# Side-chain mutations in a minibinder designed against a Methanoregula STAS domain

Target, a STAS domain-containing protein from Methanoregula: MENGNITNERSIIMEIHCTKAPELTIVAITGKLDANTIADFQTSCADLPVMPTVLDLSRLEYMSSSALRALLQLKRDFSKQGAPVVIAGSDGLVDKVLRVSGFEQIFVLFPSVDEAVRVMTRGGG

Starting design, a 63-residue minibinder: SLKKLKKKLEKDPEVKKYLKKLKKEYGSIEDQAKYVMENGPKSSLPFELKVDIMIYFEAVLNQ

Computed backbone of the complex, before any changes:
């Protein structure tokens, strides 16, 4: 498994860690995803391989409502190429924002990265 | 700006109707925002419009 650290120069407020596996990519987001960091997030996502992806939000401290649009755009871009994007490990305030917005109707949400990986590597469907 | 965000939201007639209903039911903009951020926008609205509404009301609470 190859582990890449995708960070900007101001990683103290948001970091992205990309882990590649044979059939999928795990993208862990740490810190805060808000108006100050969304552009850096989108820039980092443009460099991701277009493959089935688990967004690991378990270490995300905060997510603004504007971040929801950035996540939708990533899902749309990947879906155009047949690559599903799922969310794993959200809790606390991040989970609340996702639930209030109705994100579970758009993204498959898993309680953990391990569960997401298990489901996604057993085949589509 | 909040004025710019609200103006953009109100271009959609269903959103405009929803915002008027919120104002009647909850009164102050702060109470409207608290309700929306706790309970979510009207579930029947298209998802992208719901996100836009949440962005607006979150900005109200953060002003």
């Amino acid at each position: 498994m190859e582990n890449g650290n995708i960070t900007n120069e101001r990683s103290i407020i948001m970091e992205i860690h990309c882990t590649k596996a044979p059939e999928l990519t795990i993208v862990a987001i740490t810190g805060k995803l808000d108006a100050n960091t969304i552009a850096d997030f989108q820039t980092s996502c443009a460099d991701l391989p277009v493959m089935p992806t688990v967004l690991d939000l378990s270490r995300l401290e905060y997510m603004s409502s504007s971040a929801l649009r950035a996540l939708l755009q990533l899902k749309r871009d990947f879906s155009k190429q047949g690559a599903p994007v799922v969310i794993a490990g959200s809790d606390g305030l991040v989970d609340k924002v996702l639930r209030v917005s109705g994100f579970e109707q758009i993204f498959v949400l898993f309680p953990s990265v391990d569960e997401a990986v298990r489901v996604m590597t057993r085949g589509g469907g | 700006s909040l004025k710019k965000l609200k103006k953009k939201l109100e271009k959609d007639p269903e959103v405009k109707k929803y915002l008027k209903k919120l104002k009647k039911e909850y009164g102050s903009i702060e109470d409207q925002a608290k309700y929306v951020m706790e309970n979510g926008p009207k579930s029947s609205l298209p998802f992208e419009l719901k996100v836009d509404i949440m962005i607006y009301f979150e900005a109200v609470l953060n002003q």

The site on the target was largely helical. Leu68, Leu72, Val100, Phe103 and Ile106 offered a hydrophobic surface, accompanied by a polar stretch from Ser64 to Ser66 and the positive charges of Arg69, Arg76 and Lys96. The binder met this site mainly with helix 4, assisted by helix 3. All structures and effects on binding were computed, not measured. Each trial mutated the best binder so far, called the parent.

## 1. Pro41 to Phe

Predicted affinity after mutation of Pro41 to Phe was essentially unchanged. Both side chains only grazed target Val100 from a binder loop. Elsewhere, binder Glu48 stopped packing against target Arg76. The starting design remained the parent.

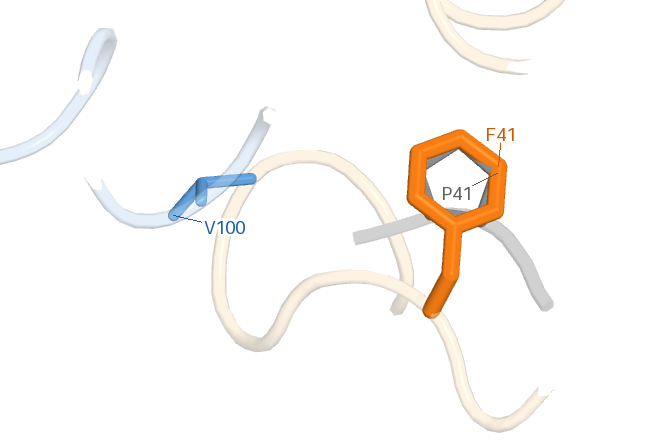
Pro41 to Phe beside target Val100, with the old side chain in gray, the new one in orange and the target in blue. Throughout, dashed lines are the polar contacts of just the one model drawn; the text counts only contacts that most of the models share.

## 2. Glu38 to Gln and Ile55 to Thr

When Glu38 to Gln and Ile55 to Thr were tried together, predicted binding dropped. In the parent, Glu38 on helix 3 formed a salt bridge with target Lys96, and Ile55 on helix 4 lay against target Ser65 and Ser66. The mutant could not be placed reliably on the target. Either the lost charge or the smaller, more polar threonine may have been responsible, and neither mutation was kept.

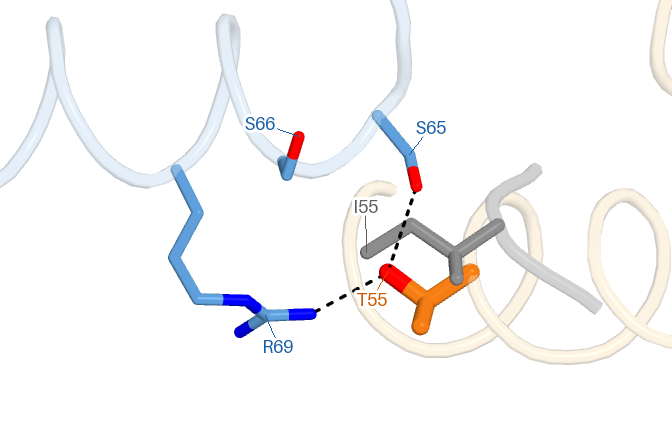
Ile55 to Thr, with target Ser65, Ser66 and Arg69.

## 3. Glu38 to Asp

The modeled complex suggested that Glu38 to Asp left binding about level with the parent. The shorter acid kept its charge but lost the salt bridge, making only marginal contact with target Lys96 and Val100. The bridge itself therefore seemed dispensable. The parent was retained.

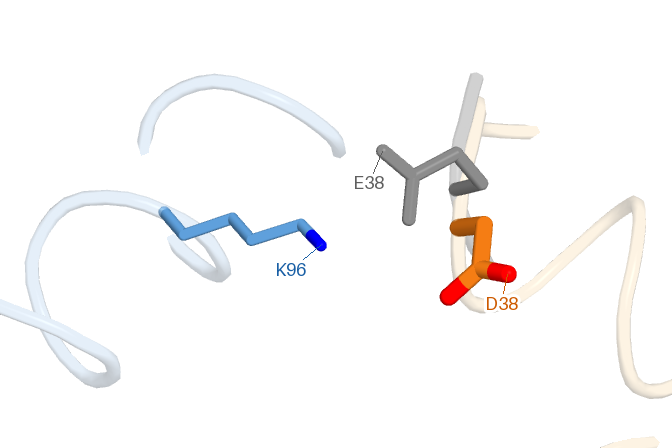
Glu38 to Asp, with target Lys96.

## 4. Glu48 to Asp and Lys50 to Arg

Following Glu48 to Asp and Lys50 to Arg, both on helix 4, the complex showed improved predicted binding. Asp48 preserved the salt bridge to target Arg76, though not the packing of the longer glutamate. Lys50 had merely brushed target Ser101 and Gln105, whereas Arg50 hydrogen-bonded to the backbone of target Val100 and Ser101. Binder Phe47 also traded contact with target Leu72 for Gln105.

Arginine's branched tip is well suited to reaching neighboring backbone carbonyls, which may explain the gain, but neither mutation was tested alone. Both were carried forward.

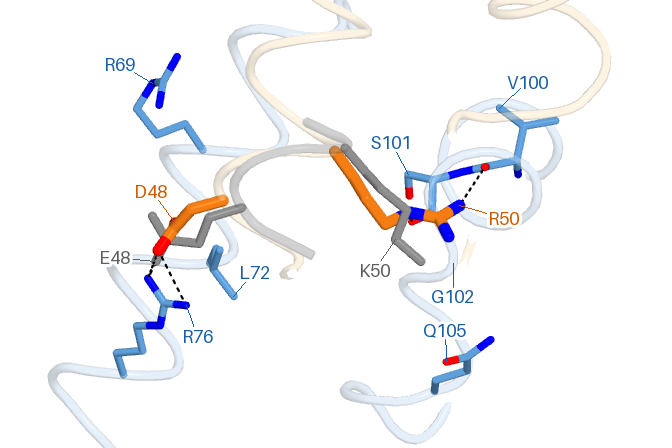
Glu48 to Asp and Lys50 to Arg, with target residues including Arg76, Val100, Ser101 and Gln105.

## 5. Asp52 to Gln

Computed affinity after mutation of Asp52 to Gln was greatly reduced. Asp52, on helix 4, had formed a salt bridge with target Arg69, while the longer, neutral glutamine found no stable partner. The size of the loss suggested that this charge pair was central to the interface, and the mutation was discarded.

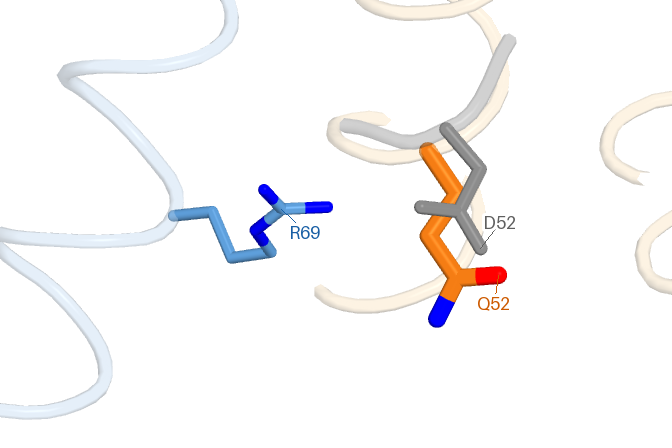
Asp52 to Gln, with target Arg69.

## 6. Pro41 to Phe

Pro41 to Phe was tried again, now in the parent carrying Asp48 and Arg50, and predicted binding rose. The loop residue still only skimmed target Val100. Binder Met54 regained packing against that valine, while binder Arg50 lost its hydrogen bond to the valine's backbone. These shifts did not clearly explain the gain, although the contrast with trial 1 suggested that the effect depended on the surrounding sequence. Phe41 was carried forward.

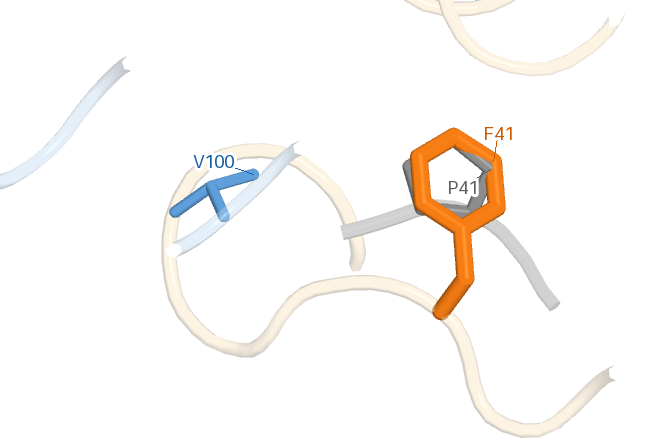
Pro41 to Phe, with target Val100.

## 7. Phe47 to Val

The modeled complex suggested that Phe47 to Val tightened binding relative to the parent. From helix 4, valine reached the same target residues as the ring had: Gly102, Phe103, Gln105 and Ile106. Binder Arg50 lost its hydrogen bond to the target Ser101 backbone, and binder Val51 lost contact with target Phe103. With no new contact to account for the result, one possibility was that a compact hydrophobic group fitted this patch more comfortably. This design became the parent.

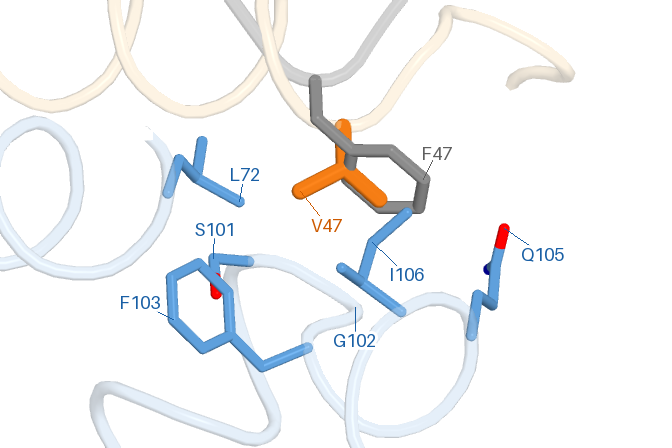
Phe47 to Val, with target residues including Gly102, Phe103, Gln105 and Ile106.

## 8. Val47 to Ala and Asp52 to Asn

Following Val47 to Ala and Asp52 to Asn, the complex showed severely impaired predicted binding. Of the valine's target partners, Ala47 retained only Ile106, and Asn52 offered target Arg69 a hydrogen bond in place of the salt bridge. The contacts lost in trial 7 returned but did not compensate. Removing the charge was a plausible cause, in line with trial 5, yet its effect could not be separated from the thinner packing. Both mutations were discarded.

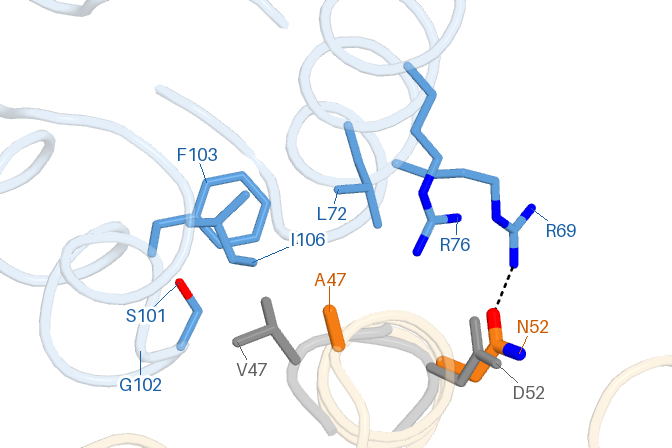
Val47 to Ala and Asp52 to Asn, with target residues including Arg69, Gly102, Phe103 and Ile106.

## 9. Lys42 to Ser

Predicted affinity after mutation of Lys42 to Ser was about the same. Neither residue at this binder loop position made lasting contact with the target, which probably explained why losing a long, charged side chain mattered so little. The parent was retained.

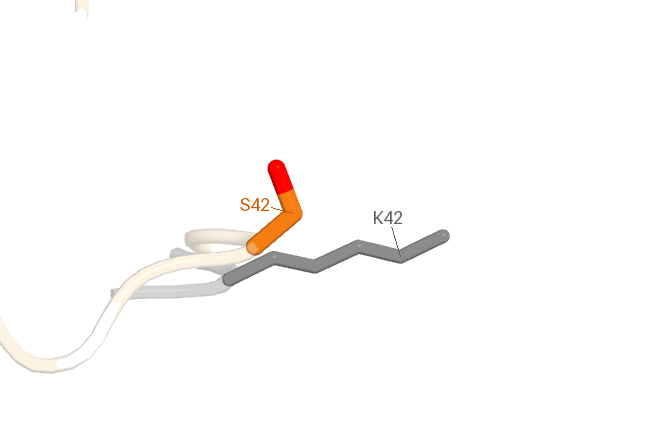
Lys42 to Ser, with no target residue near enough to be drawn.

## 10. Glu58 to Ile

When Glu58 to Ile was tried, computed binding fell sharply. Glu58, on helix 4, had rested against target Ser64 and Ser65 and hydrogen-bonded to the backbone and side chain of Ser65. No dependable bound arrangement emerged for the mutant. Because an isoleucine side chain cannot accept hydrogen bonds, the result suggested that this part of the site needed a polar partner. Glu58 was kept.

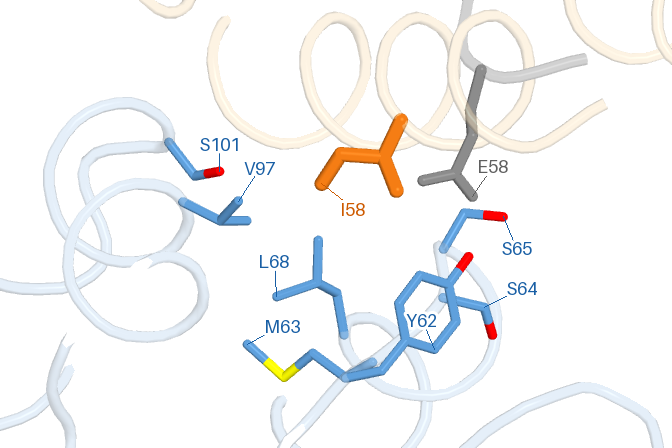
Glu58 to Ile, with target residues including Tyr62, Ser64 and Ser65.

## 11. Val51 to Ile

The modeled complex suggested that Val51 to Ile loosened binding. This helix 4 position stayed against target Leu68 and Arg69 but exchanged Leu72 for Phe103. Packing was also lost between binder Val47 and target Gln105, and between binder Glu58 and target Ser65. The extra carbon may have altered how the helix sat, disturbing contacts on either side. The mutation was not kept.

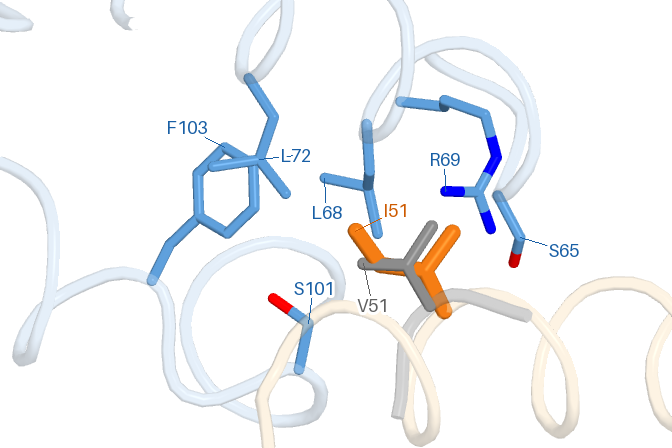
Val51 to Ile, with target residues including Leu68, Arg69, Leu72 and Phe103.

## 12. Met37 to Ile

Following Met37 to Ile, on helix 3, the complex showed impaired predicted binding. Methionine had made glancing contact with target Ser65, Lys96 and Val100, and isoleucine no longer reached Lys96. Such faint contacts did not explain the loss well, though branching close to the backbone may have suited the position poorly. Met37 was kept.

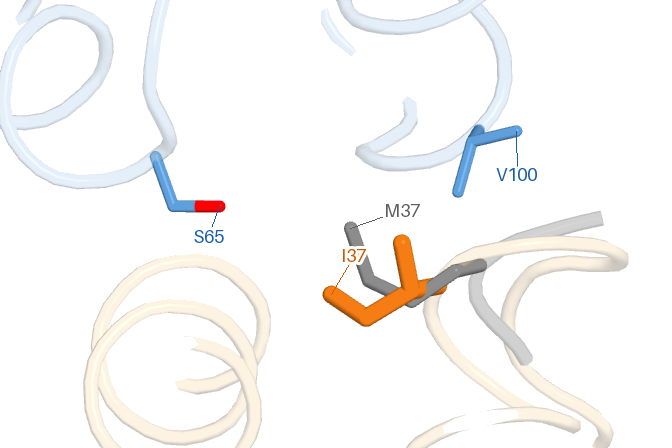
Met37 to Ile, with target Ser65 and Val100.

## 13. Val51 to Ile and Ile55 to Gly

Expected affinity after the paired mutations Val51 to Ile and Ile55 to Gly was roughly unchanged. Ile51 again exchanged target Leu72 for Phe103 and now also reached target Ser65, while Gly55 gave up the packing on target Ser65 and Ser66. Binder Phe41 settled against target Val100, and binder Val47 lost target Gln105.

Since Ile51 alone had been unfavorable, glycine appeared to offset its cost, perhaps by freeing space one helical turn away. The parent was retained.

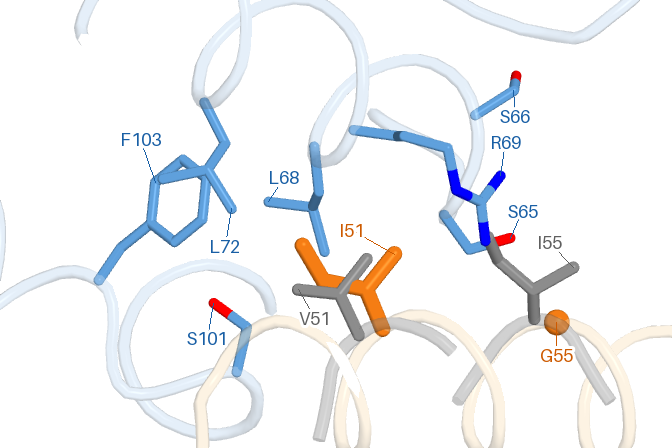
Val51 to Ile and Ile55 to Gly, with target residues including Ser65, Ser66, Leu68, Arg69 and Phe103.

## 14. Met37 to Phe

When Met37 to Phe was tried, predicted binding held steady. The ring kept methionine's light contacts with target Ser65, Lys96 and Val100, although binder Glu58 lost its hydrogen bond to the target Ser65 side chain. Taken with trial 12, this suggested that shape mattered more than bulk at binder position 37. The mutation was not carried forward.

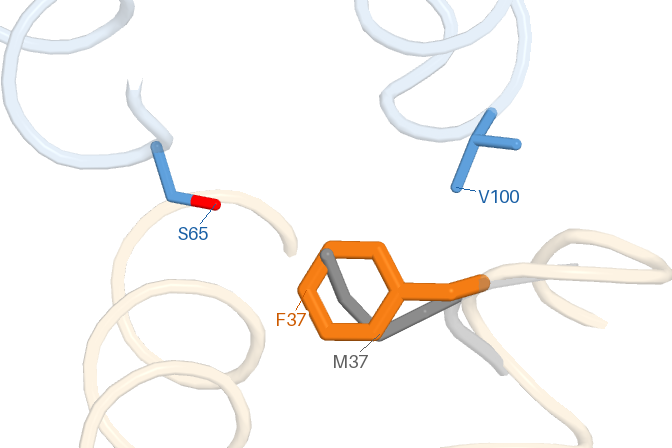
Met37 to Phe, with target Ser65 and Val100.

## 15. Met54 to Asp

The modeled complex suggested that Met54 to Asp greatly weakened binding. Methionine had extended from helix 4 onto target Leu68, Val100 and Ser101, whereas aspartate only hydrogen-bonded to Ser101. Binder Val47 lost target Gly102 and Gln105, while binder Val51 gained target Phe103. A short, charged group probably both left the hydrophobic surface unfilled and paid a penalty for shedding water. Met54 was kept.

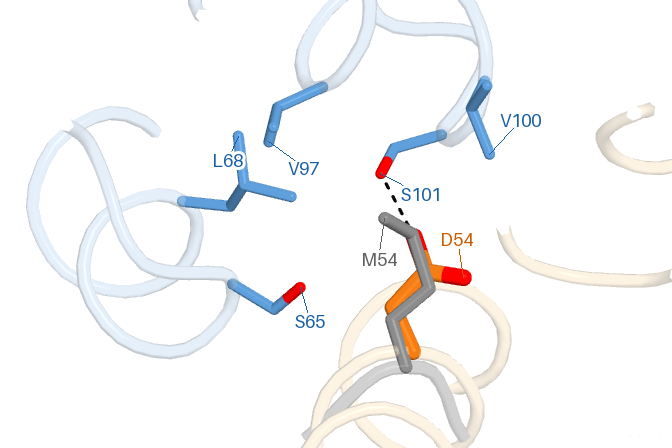
Met54 to Asp, with target residues including Leu68, Val97, Val100 and Ser101.

## 16. Val36 to Ala and Val51 to Thr

Following Val36 to Ala and Val51 to Thr, the complex showed much poorer predicted binding. Position 36, on helix 3, remained at the fringe of target Val100, and Thr51 kept valine's contacts with target Leu68, Arg69 and Leu72. Binder Asp48 gained a salt bridge and a backbone hydrogen bond with target Arg69, while binder Glu58 lost its bond to the target Ser65 side chain.

The contacts alone did not explain so large a loss. A hydroxyl beside the target leucines may have been costly, or alanine may have weakened the binder's own packing. Neither mutation was kept.

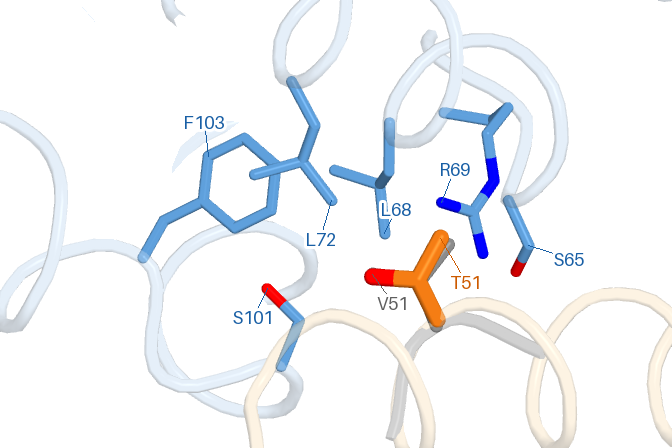
Val51 to Thr, with target residues including Leu68, Arg69 and Leu72.

## The final design and the target's preferences

The best design overall, obtained in trial 7: SLKKLKKKLEKDPEVKKYLKKLKKEYGSIEDQAKYVMENGFKSSLPVDLRVDIMIYFEAVLNQ

It carried Pro41 to Phe, Phe47 to Val, Glu48 to Asp and Lys50 to Arg. Its predicted binding was far better than that of the starting design, and its interface was modeled with confidence.

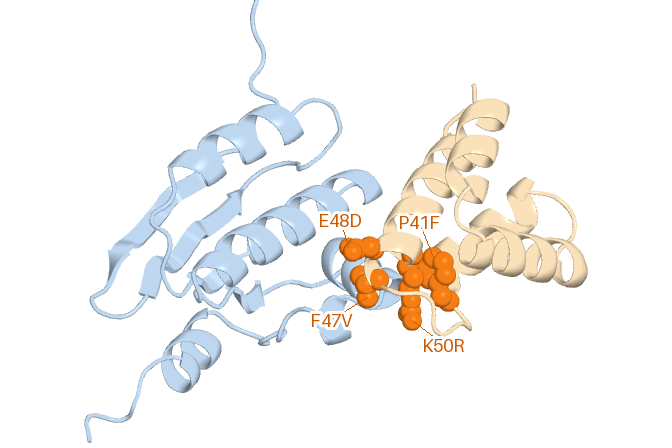
The final complex, with the target in pale blue, the binder in pale orange and the side chains that differ from the start as orange spheres.

The predictions favored an interface carried by binder helix 4, with a closely fitted hydrophobic face. This comprised Val47 against target Phe103 and Ile106, Val51 against target Leu68 and Leu72, and Met54 against target Leu68 and Val100. They also favored acids beside that face, with Asp52 paired to target Arg69 and Glu58 hydrogen-bonded to target Ser65. Binder Asp48 and Arg50 were favored as a pair, and Phe41 once they were present, while positions 38 and 42 tolerated aspartate and serine, respectively.

The predictions argued most strongly against a neutral amide at binder position 52, a short acid at 54 and a hydrophobic replacement at 58. Isoleucine was disfavored at 37, and at 51 unless accompanied by Gly55. Ala36, Gln38, Ala47, Thr51 and Thr55 appeared only in unfavorable pairs, so they warranted caution although their individual effects remained unknown.